An aspartate sits on a helix of the phage tail assembly protein from Methylobacterium tardum, a negative charge among alanine, valine and leucine neighbors. That protein is the target here, and the binder is a nanobody. Every structure and outcome below is computed rather than measured, with effects on binding inferred from how favorable each modelled interface looks.

Target sequence: MSGGVEITLDHPIESDGVTHNVITVRPPTAEDFRRARRGNFTRYARGMALAAIVTGCSRDVLRKMEEADAAKVDDFLLRHSA

Starting nanobody: QVQLQESGGGLVQAGGSLRLSCAASGSIFLFVSMGWYRQAPGKQRELVAVITDGGTKYADSVKGRFTISRDNAKNTVYLQMDSLRPEDTAVYYCNAEAQGVRRITYWGQGTQVTVSS

Predicted complex (target, then binder):
Amino acid sequence: MSGGVEITLDHPIESDGVTHNVITVRPPTAEDFRRARRGNFTRYARGMALAAIVTGCSRDVLRKMEEADAAKVDDFLLRHSA
Amino acid sequence: QVQLQESGGGLVQAGGSLRLSCAASGSIFLFVSMGWYRQAPGKQRELVAVITDGGTKYADSVKGRFTISRDNAKNTVYLQMDSLRPEDTAVYYCNAEAQGVRRITYWGQGTQVTVSS
Repeated sequence: MSGGVEITLDHPIESDGVTHNVITVRPPTAEDFRRARRGNFTRYARGMALAAIVTGCSRDVLRKMEEADAAKVDDFLLRHSA
Repeated sequence: QVQLQESGGGLVQAGGSLRLSCAASGSIFLFVSMGWYRQAPGKQRELVAVITDGGTKYADSVKGRFTISRDNAKNTVYLQMDSLRPEDTAVYYCNAEAQGVRRITYWGQGTQVTVSS
């Protein structure tokens, strides 16, 4: 993906029999922001929804991230505004 | 990384007014809340006002005198402080909480407000 980065997880995640060692995060588009708002009425839900959209990861995978790995994703999201 | 920059502090006489500003250097899409805390010498930092999508909340000591507001287009939160008292003298800190995969808390460097009698 153009403009995306690969984030190597310090703590790999297992979900549904699949091990995740690397997560690709792409810059959010205007459509991604709209999708994140749809059906997500709190800012807590919207943040997780946006993360799921731009990583392609399930919320289960994202919730299992160790704090330092989650911070890498969150830092990327905060730098990329609409 | 997001940075919070306060401005608008200074010296003012009792009964006067000041307006503090806090500009965020990044997208506020992930921000759950923005607000103001203050810390007087020898005291603990205390909540002054907070704004969320669900509304505003104020410390009892400032209700009716202070008003928090937000300009989303400018990624900026304001604190209008009216009817200032000497006991409002403190360093005022901007605070924001963001939620992506995890919760992240940001603090500004603070701006001094001094209210002379």

Numbering runs sequentially along each chain and follows no antibody scheme. The aspartate is target D74, which hydrogen-bonds to the nanobody's CDR3 backbone at V101 and R102. In CDR1, F29 lies against target F33, A36, R37, R46 and L50, while D53 in CDR2 forms salt bridges with target R43 and R46. Each mutant is built on the best design so far, the incumbent.

## Mutant 1: Q99N, V101L

Together, Q99N and V101L are predicted to be neutral, so the starting design remains the incumbent. The longer leucine keeps valine's contacts and also reaches target M48 and A51. Binder residue 99 shifts from target Y44 to R43, while the CDR1 backbone loses its hydrogen bonds to that arginine. The gains and losses may cancel.

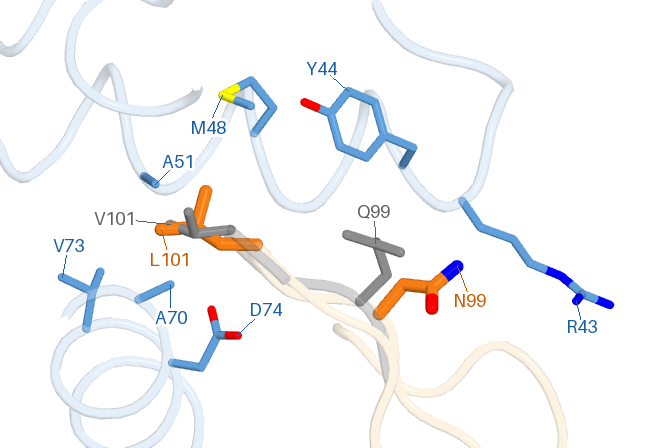
V101L and Q99N, with old side chains in gray, new ones in orange, and target residues including R43, Y44, M48 and D74 in blue. Here and below, any dashes link polar atoms that lie close in one sampled model; a bond that most other predictions lack is treated as absent in the text.

## Mutant 2: S27T, A98E

S27T with A98E is predicted to be severely damaging. In the incumbent, binder S27 rests on target S81, and binder A98 only grazes target L78. A charged glutamate may sit poorly beside that leucine, but the mutant cannot be placed reliably on the target, so the cause stays open.

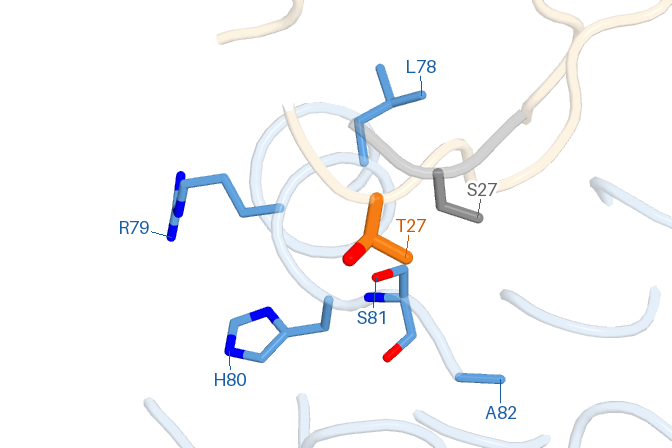
S27T, laid onto the incumbent's pose, beside target L78, S81 and A82.

## Mutant 3: F29G, D53Y

Combining F29G and D53Y has a deleterious predicted effect. Without its ring, binder residue 29 gives up a broad patch and just brushes target F33. Binder Y53 leans on target R37 but cannot replace the salt bridges to R43 and R46. Either loss could explain the result.

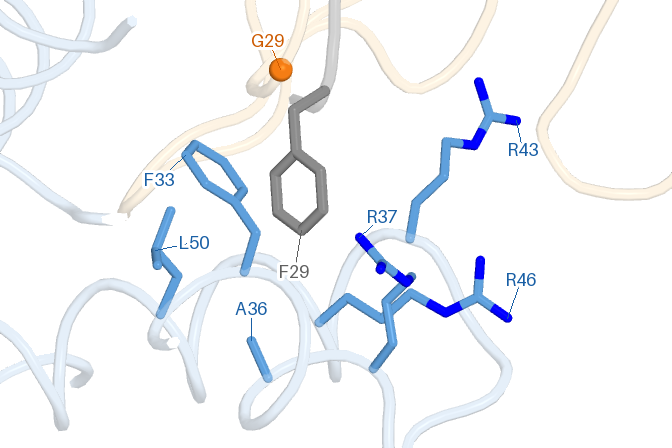
F29G among target F33, A36, R37, R46 and L50.

## Mutant 4: L30Y, R102H

The pair L30Y and R102H is predicted to be damaging. Binder residue 30 leaves target L77 and L78 for faint contact with R43 and G47. Binder H102 stays against target E67 and A70, but lacks arginine's salt bridge to E67 and its hydrogen bonds to the backbone of R63 and M65. Histidine is shorter and mostly uncharged, which plausibly suits this acidic edge less well.

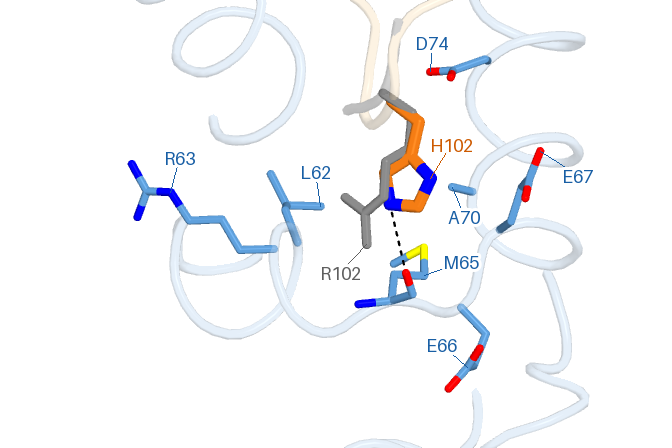
R102H near target R63, M65, E67, A70 and D74.

## Mutant 5: I28T, L30S

For I28T plus L30S, the prediction is strongly deleterious. No dependable binding geometry emerges. Binder I28 only skims target R43 in the incumbent, whereas L30 covers target L77 and L78, so trading that leucine for a small polar serine is the likelier problem.

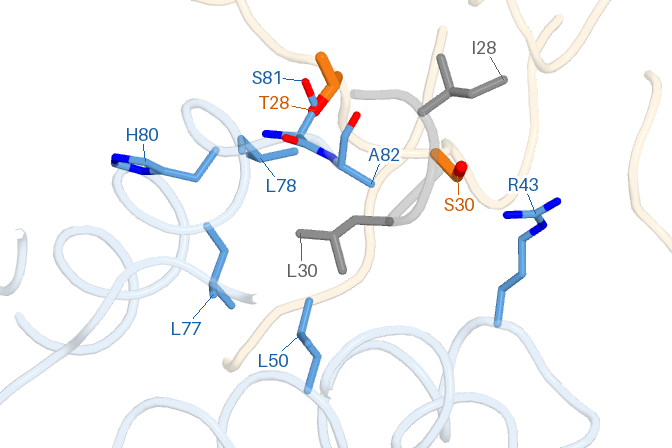
L30S and I28T, laid onto the incumbent's pose, with target R43, L50, L77 and L78.

## Mutant 6: L30Y, G100I

Paired with G100I, L30Y is predicted to be beneficial, and this mutant becomes the incumbent. The tyrosine spreads across target G47, L50, L78 and S81. Isoleucine settles onto target G47, D74 and L78, apparently filling space that glycine leaves empty. Binder F29 gives up its contact with target A36 and its backbone hydrogen bond to R43.

The same tyrosine hardly engages the target in mutant 4, which suggests that its fit depends on the accompanying edit.

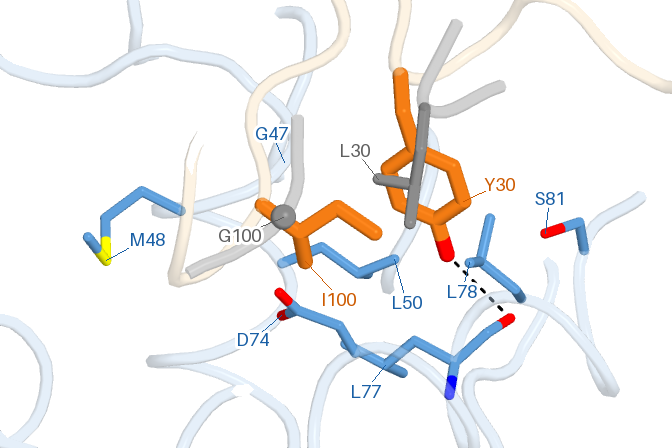
L30Y and G100I with target G47, L50, D74, L78 and S81.

## Mutant 7: F29P, I100V

F29P and I100V together are predicted to be highly damaging. The complex becomes too uncertain to read. Proline removes the ring that lies on target F33, R37 and R46 and constrains the CDR1 backbone, probably a greater disturbance than trimming binder I100 beside target G47 and L78.

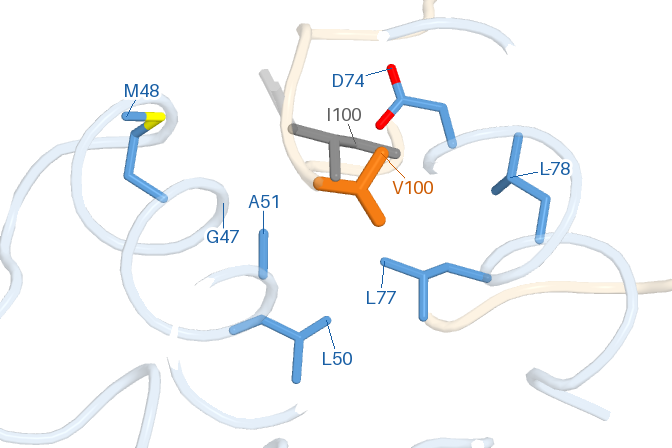
I100V with target G47, D74, L77 and L78.

## Mutant 8: F31Q, I104V

The edits F31Q and I104V come out as deleterious in the prediction. Neither position makes more than glancing contact before or after, so local contacts explain little. The cost may be indirect: binder R102 loses its salt bridge with target E67, and binder Y30 comes away from target G47.

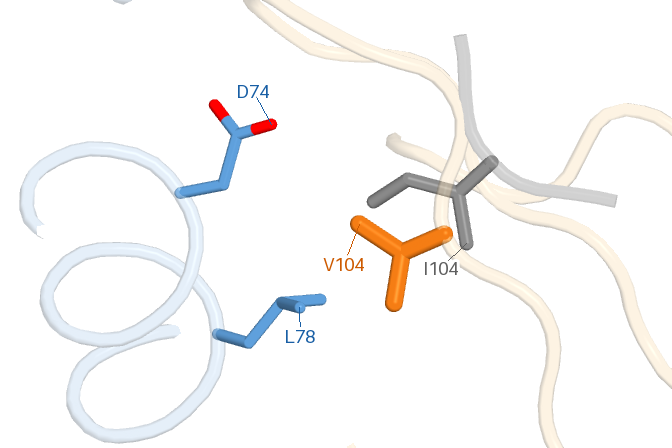
I104V beside target D74 and L78.

## Mutant 9: S27A, F31I

S27A with F31I is predicted to be advantageous, and both edits carry forward. Binder residue 27 exchanges a hydrogen bond to the backbone of target A82 for packing against L78 and S81, while binder I31 only brushes target R43. Elsewhere, binder Q1 gains a backbone-to-backbone hydrogen bond with target L78, and binder I100 reaches target L77. A small nonpolar side chain may help this edge nestle against the helix end, though neither edit is tested alone.

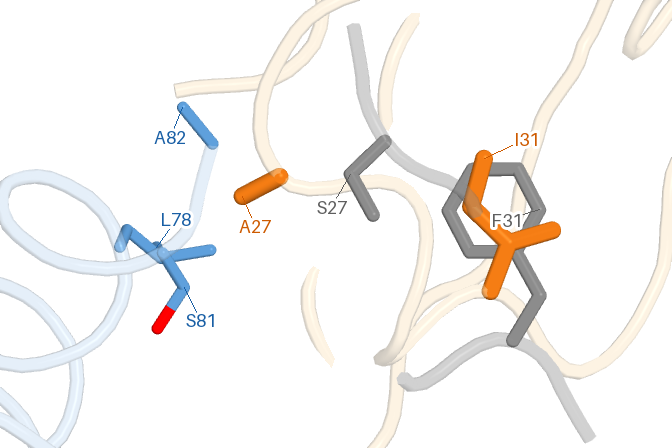
S27A and F31I, shown with target L78, S81 and A82.

## Mutant 10: Y30R, I104V

Introducing Y30R and I104V is expected to be very damaging. The model finds no trustworthy placement. In the incumbent, binder Y30 covers target G47, L50 and L78 and hydrogen-bonds to S81, so arginine would probably put a charge on a largely nonpolar surface. Shortening binder I104, which touches target D74, may add to the cost.

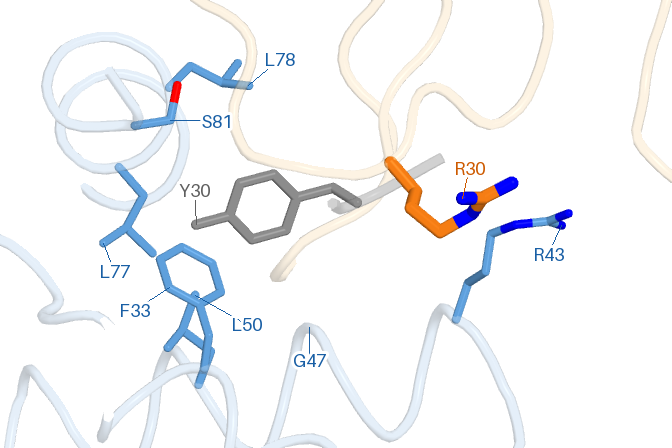
Y30R among target G47, L50, L77, L78 and S81.

## Mutant 11: D53S, V101Y

The combination of D53S and V101Y is predicted to be sharply deleterious. Its binding mode is unresolved, but the incumbent suggests possible causes. Serine cannot keep the salt bridge to target R43, and tyrosine may be too bulky for valine's place among target L62, A70 and D74.

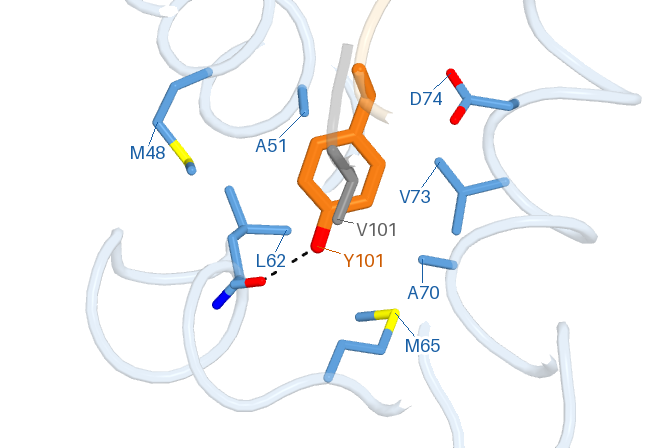
V101Y with target L62, A70, V73 and D74.

## Mutant 12: V32I, V101I, I104M

As a set, V32I, V101I and I104M are predicted to be beneficial, giving a new incumbent. Binder I101 adds target V73 to its contacts and keeps its backbone hydrogen bond to D74. Binder I32 still lies on target R43 and Y44, and M104 on target D74. Farther away, binder F29 regains target A36, and framework N72 hydrogen-bonds to target R43. Modest changes in nonpolar shape seem to improve the fit, although no single edit can take the credit.

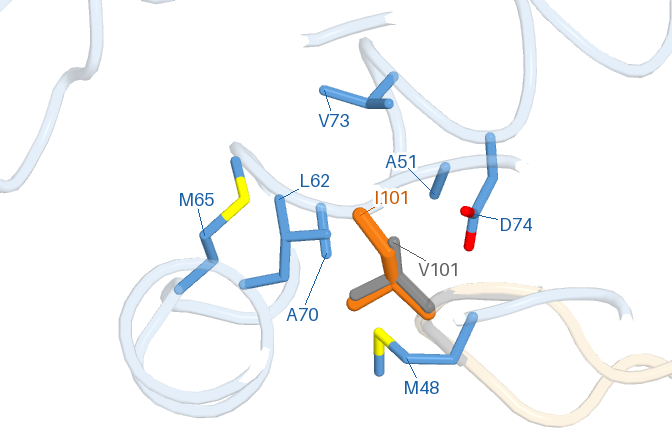
V101I among target M48, A51, L62, A70, V73 and D74.

## Mutant 13: F29D, R102D

Making F29D and R102D is predicted to be severely deleterious. Of the patch that phenylalanine covers, binder D29 retains only target F33. The incumbent's R102 forms salt bridges with target E67, D74 and D75, and aspartate forfeits them all. Its backbone still bonds to D74, but its side chain now brings a like charge close by, so repulsion probably compounds the lost packing.

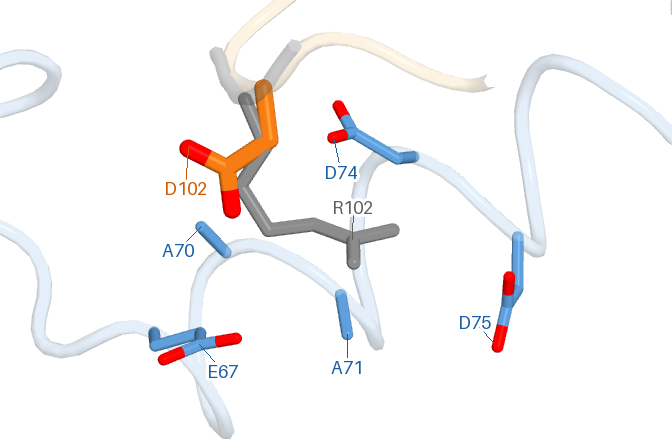
R102D near target E67, D74 and D75.

## Mutant 14: I31V, I101Y

With I31V and I101Y, the predicted effect is strongly damaging. The nanobody has no well-defined position on the target. Binder I31 is peripheral in the incumbent, so suspicion falls on fitting a ring between target L62, A70, V73 and D74, in line with mutant 11.

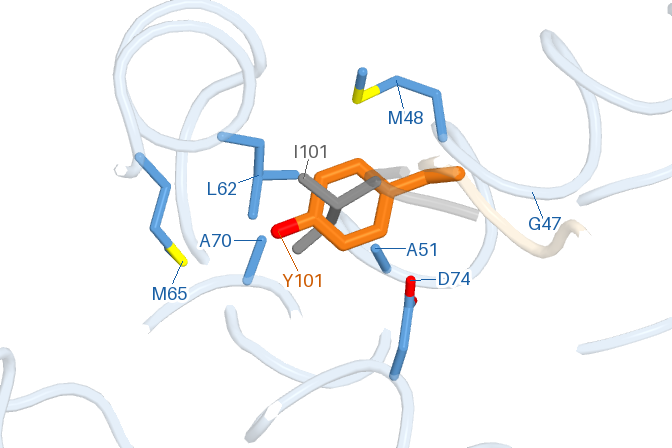
I101Y with target M48, A51, L62, A70 and D74.

## Mutant 15: A27H, F29Y

A27H alongside F29Y is predicted to be highly deleterious. Histidine hydrogen-bonds to the backbone of target L78, but binder Q1 loses its own bond there. Binder Y29 keeps target F33 and R46 while losing A36, R37 and L50. The patch may have little room for a hydroxyl, or the larger histidine may shift CDR1.

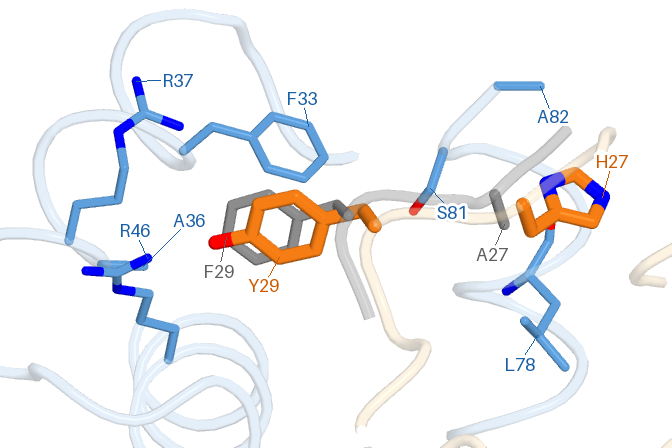
F29Y and A27H with target F33, A36, R37, R46, L78 and A82.

## Mutant 16: I31D, D53M, I101R

The trio I31D, D53M and I101R is predicted to be very damaging. No credible complex is available to separate their effects. Methionine cannot form binder D53's salt bridge with target R43, and an aspartate at peripheral binder position 31 evidently does not rescue the mutant. Arginine would also bring length and charge into the nonpolar space by target L62 and V73.

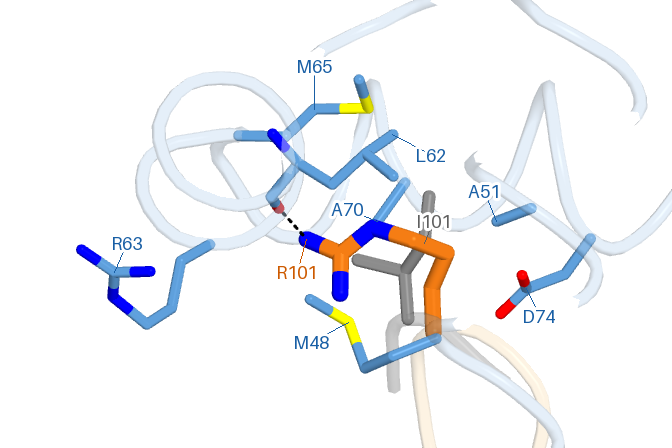
I101R among target M48, L62, M65, A70 and D74.

## Mutant 17: F29Y, R102W

Pairing F29Y with R102W gives a strongly deleterious prediction. The mutant's orientation on the target is uncertain. Tryptophan has no positive charge to offer target E67, D74 and D75, and tyrosine may again fit poorly around target A36 and L50.

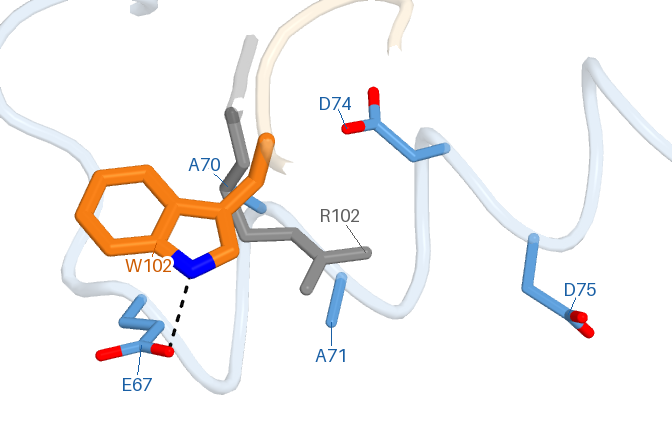
R102W beside target E67, A70, A71, D74 and D75.

## The resulting design

Mutant 12 is the best overall, with predicted binding far better than that of the starting nanobody. It carries S27A, L30Y, F31I, V32I, G100I, V101I and I104M, and its interface is modelled with confidence.

Final sequence: QVQLQESGGGLVQAGGSLRLSCAASGAIFYIISMGWYRQAPGKQRELVAVITDGGTKYADSVKGRFTISRDNAKNTVYLQMDSLRPEDTAVYYCNAEAQIIRRMTYWGQGTQVTVSS

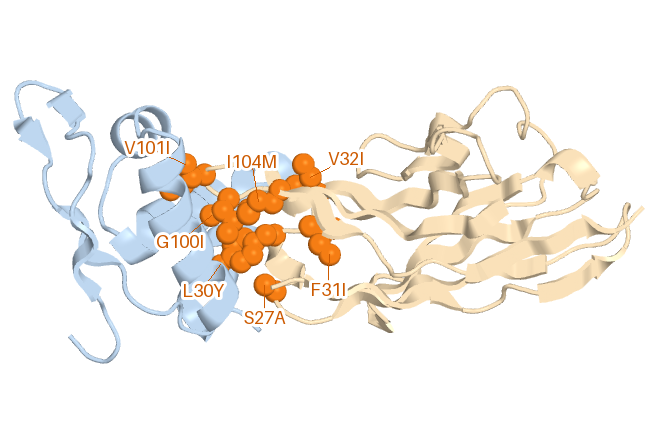
The whole final complex, with the target in pale blue, the binder in pale orange and side chains that differ from the start as orange spheres.

## What this target wants

The predictions favor a nonpolar center with matched charges at its edges, though every mutant combines edits and each positional preference is an inference. In CDR1, they favor phenylalanine at 29 against target F33, A36 and L50, tyrosine at 30 over target L77, L78 and S81, and a small residue at 27. In CDR3, they favor isoleucine at 100 and a medium aliphatic side chain at 101, with the backbone of 101 and 102 bonded to target D74. Nonpolar residues at binder positions 32 and 104 round out the packing. At the edges, binder D53 pairs with target R43, and binder R102 with target E67, D74 and D75.

The same predictions argue against replacing binder F29, even with tyrosine, against serine or arginine at 30, and against tyrosine or arginine at 101. They also disfavor giving up the negative charge at binder position 53 or the positive charge at 102.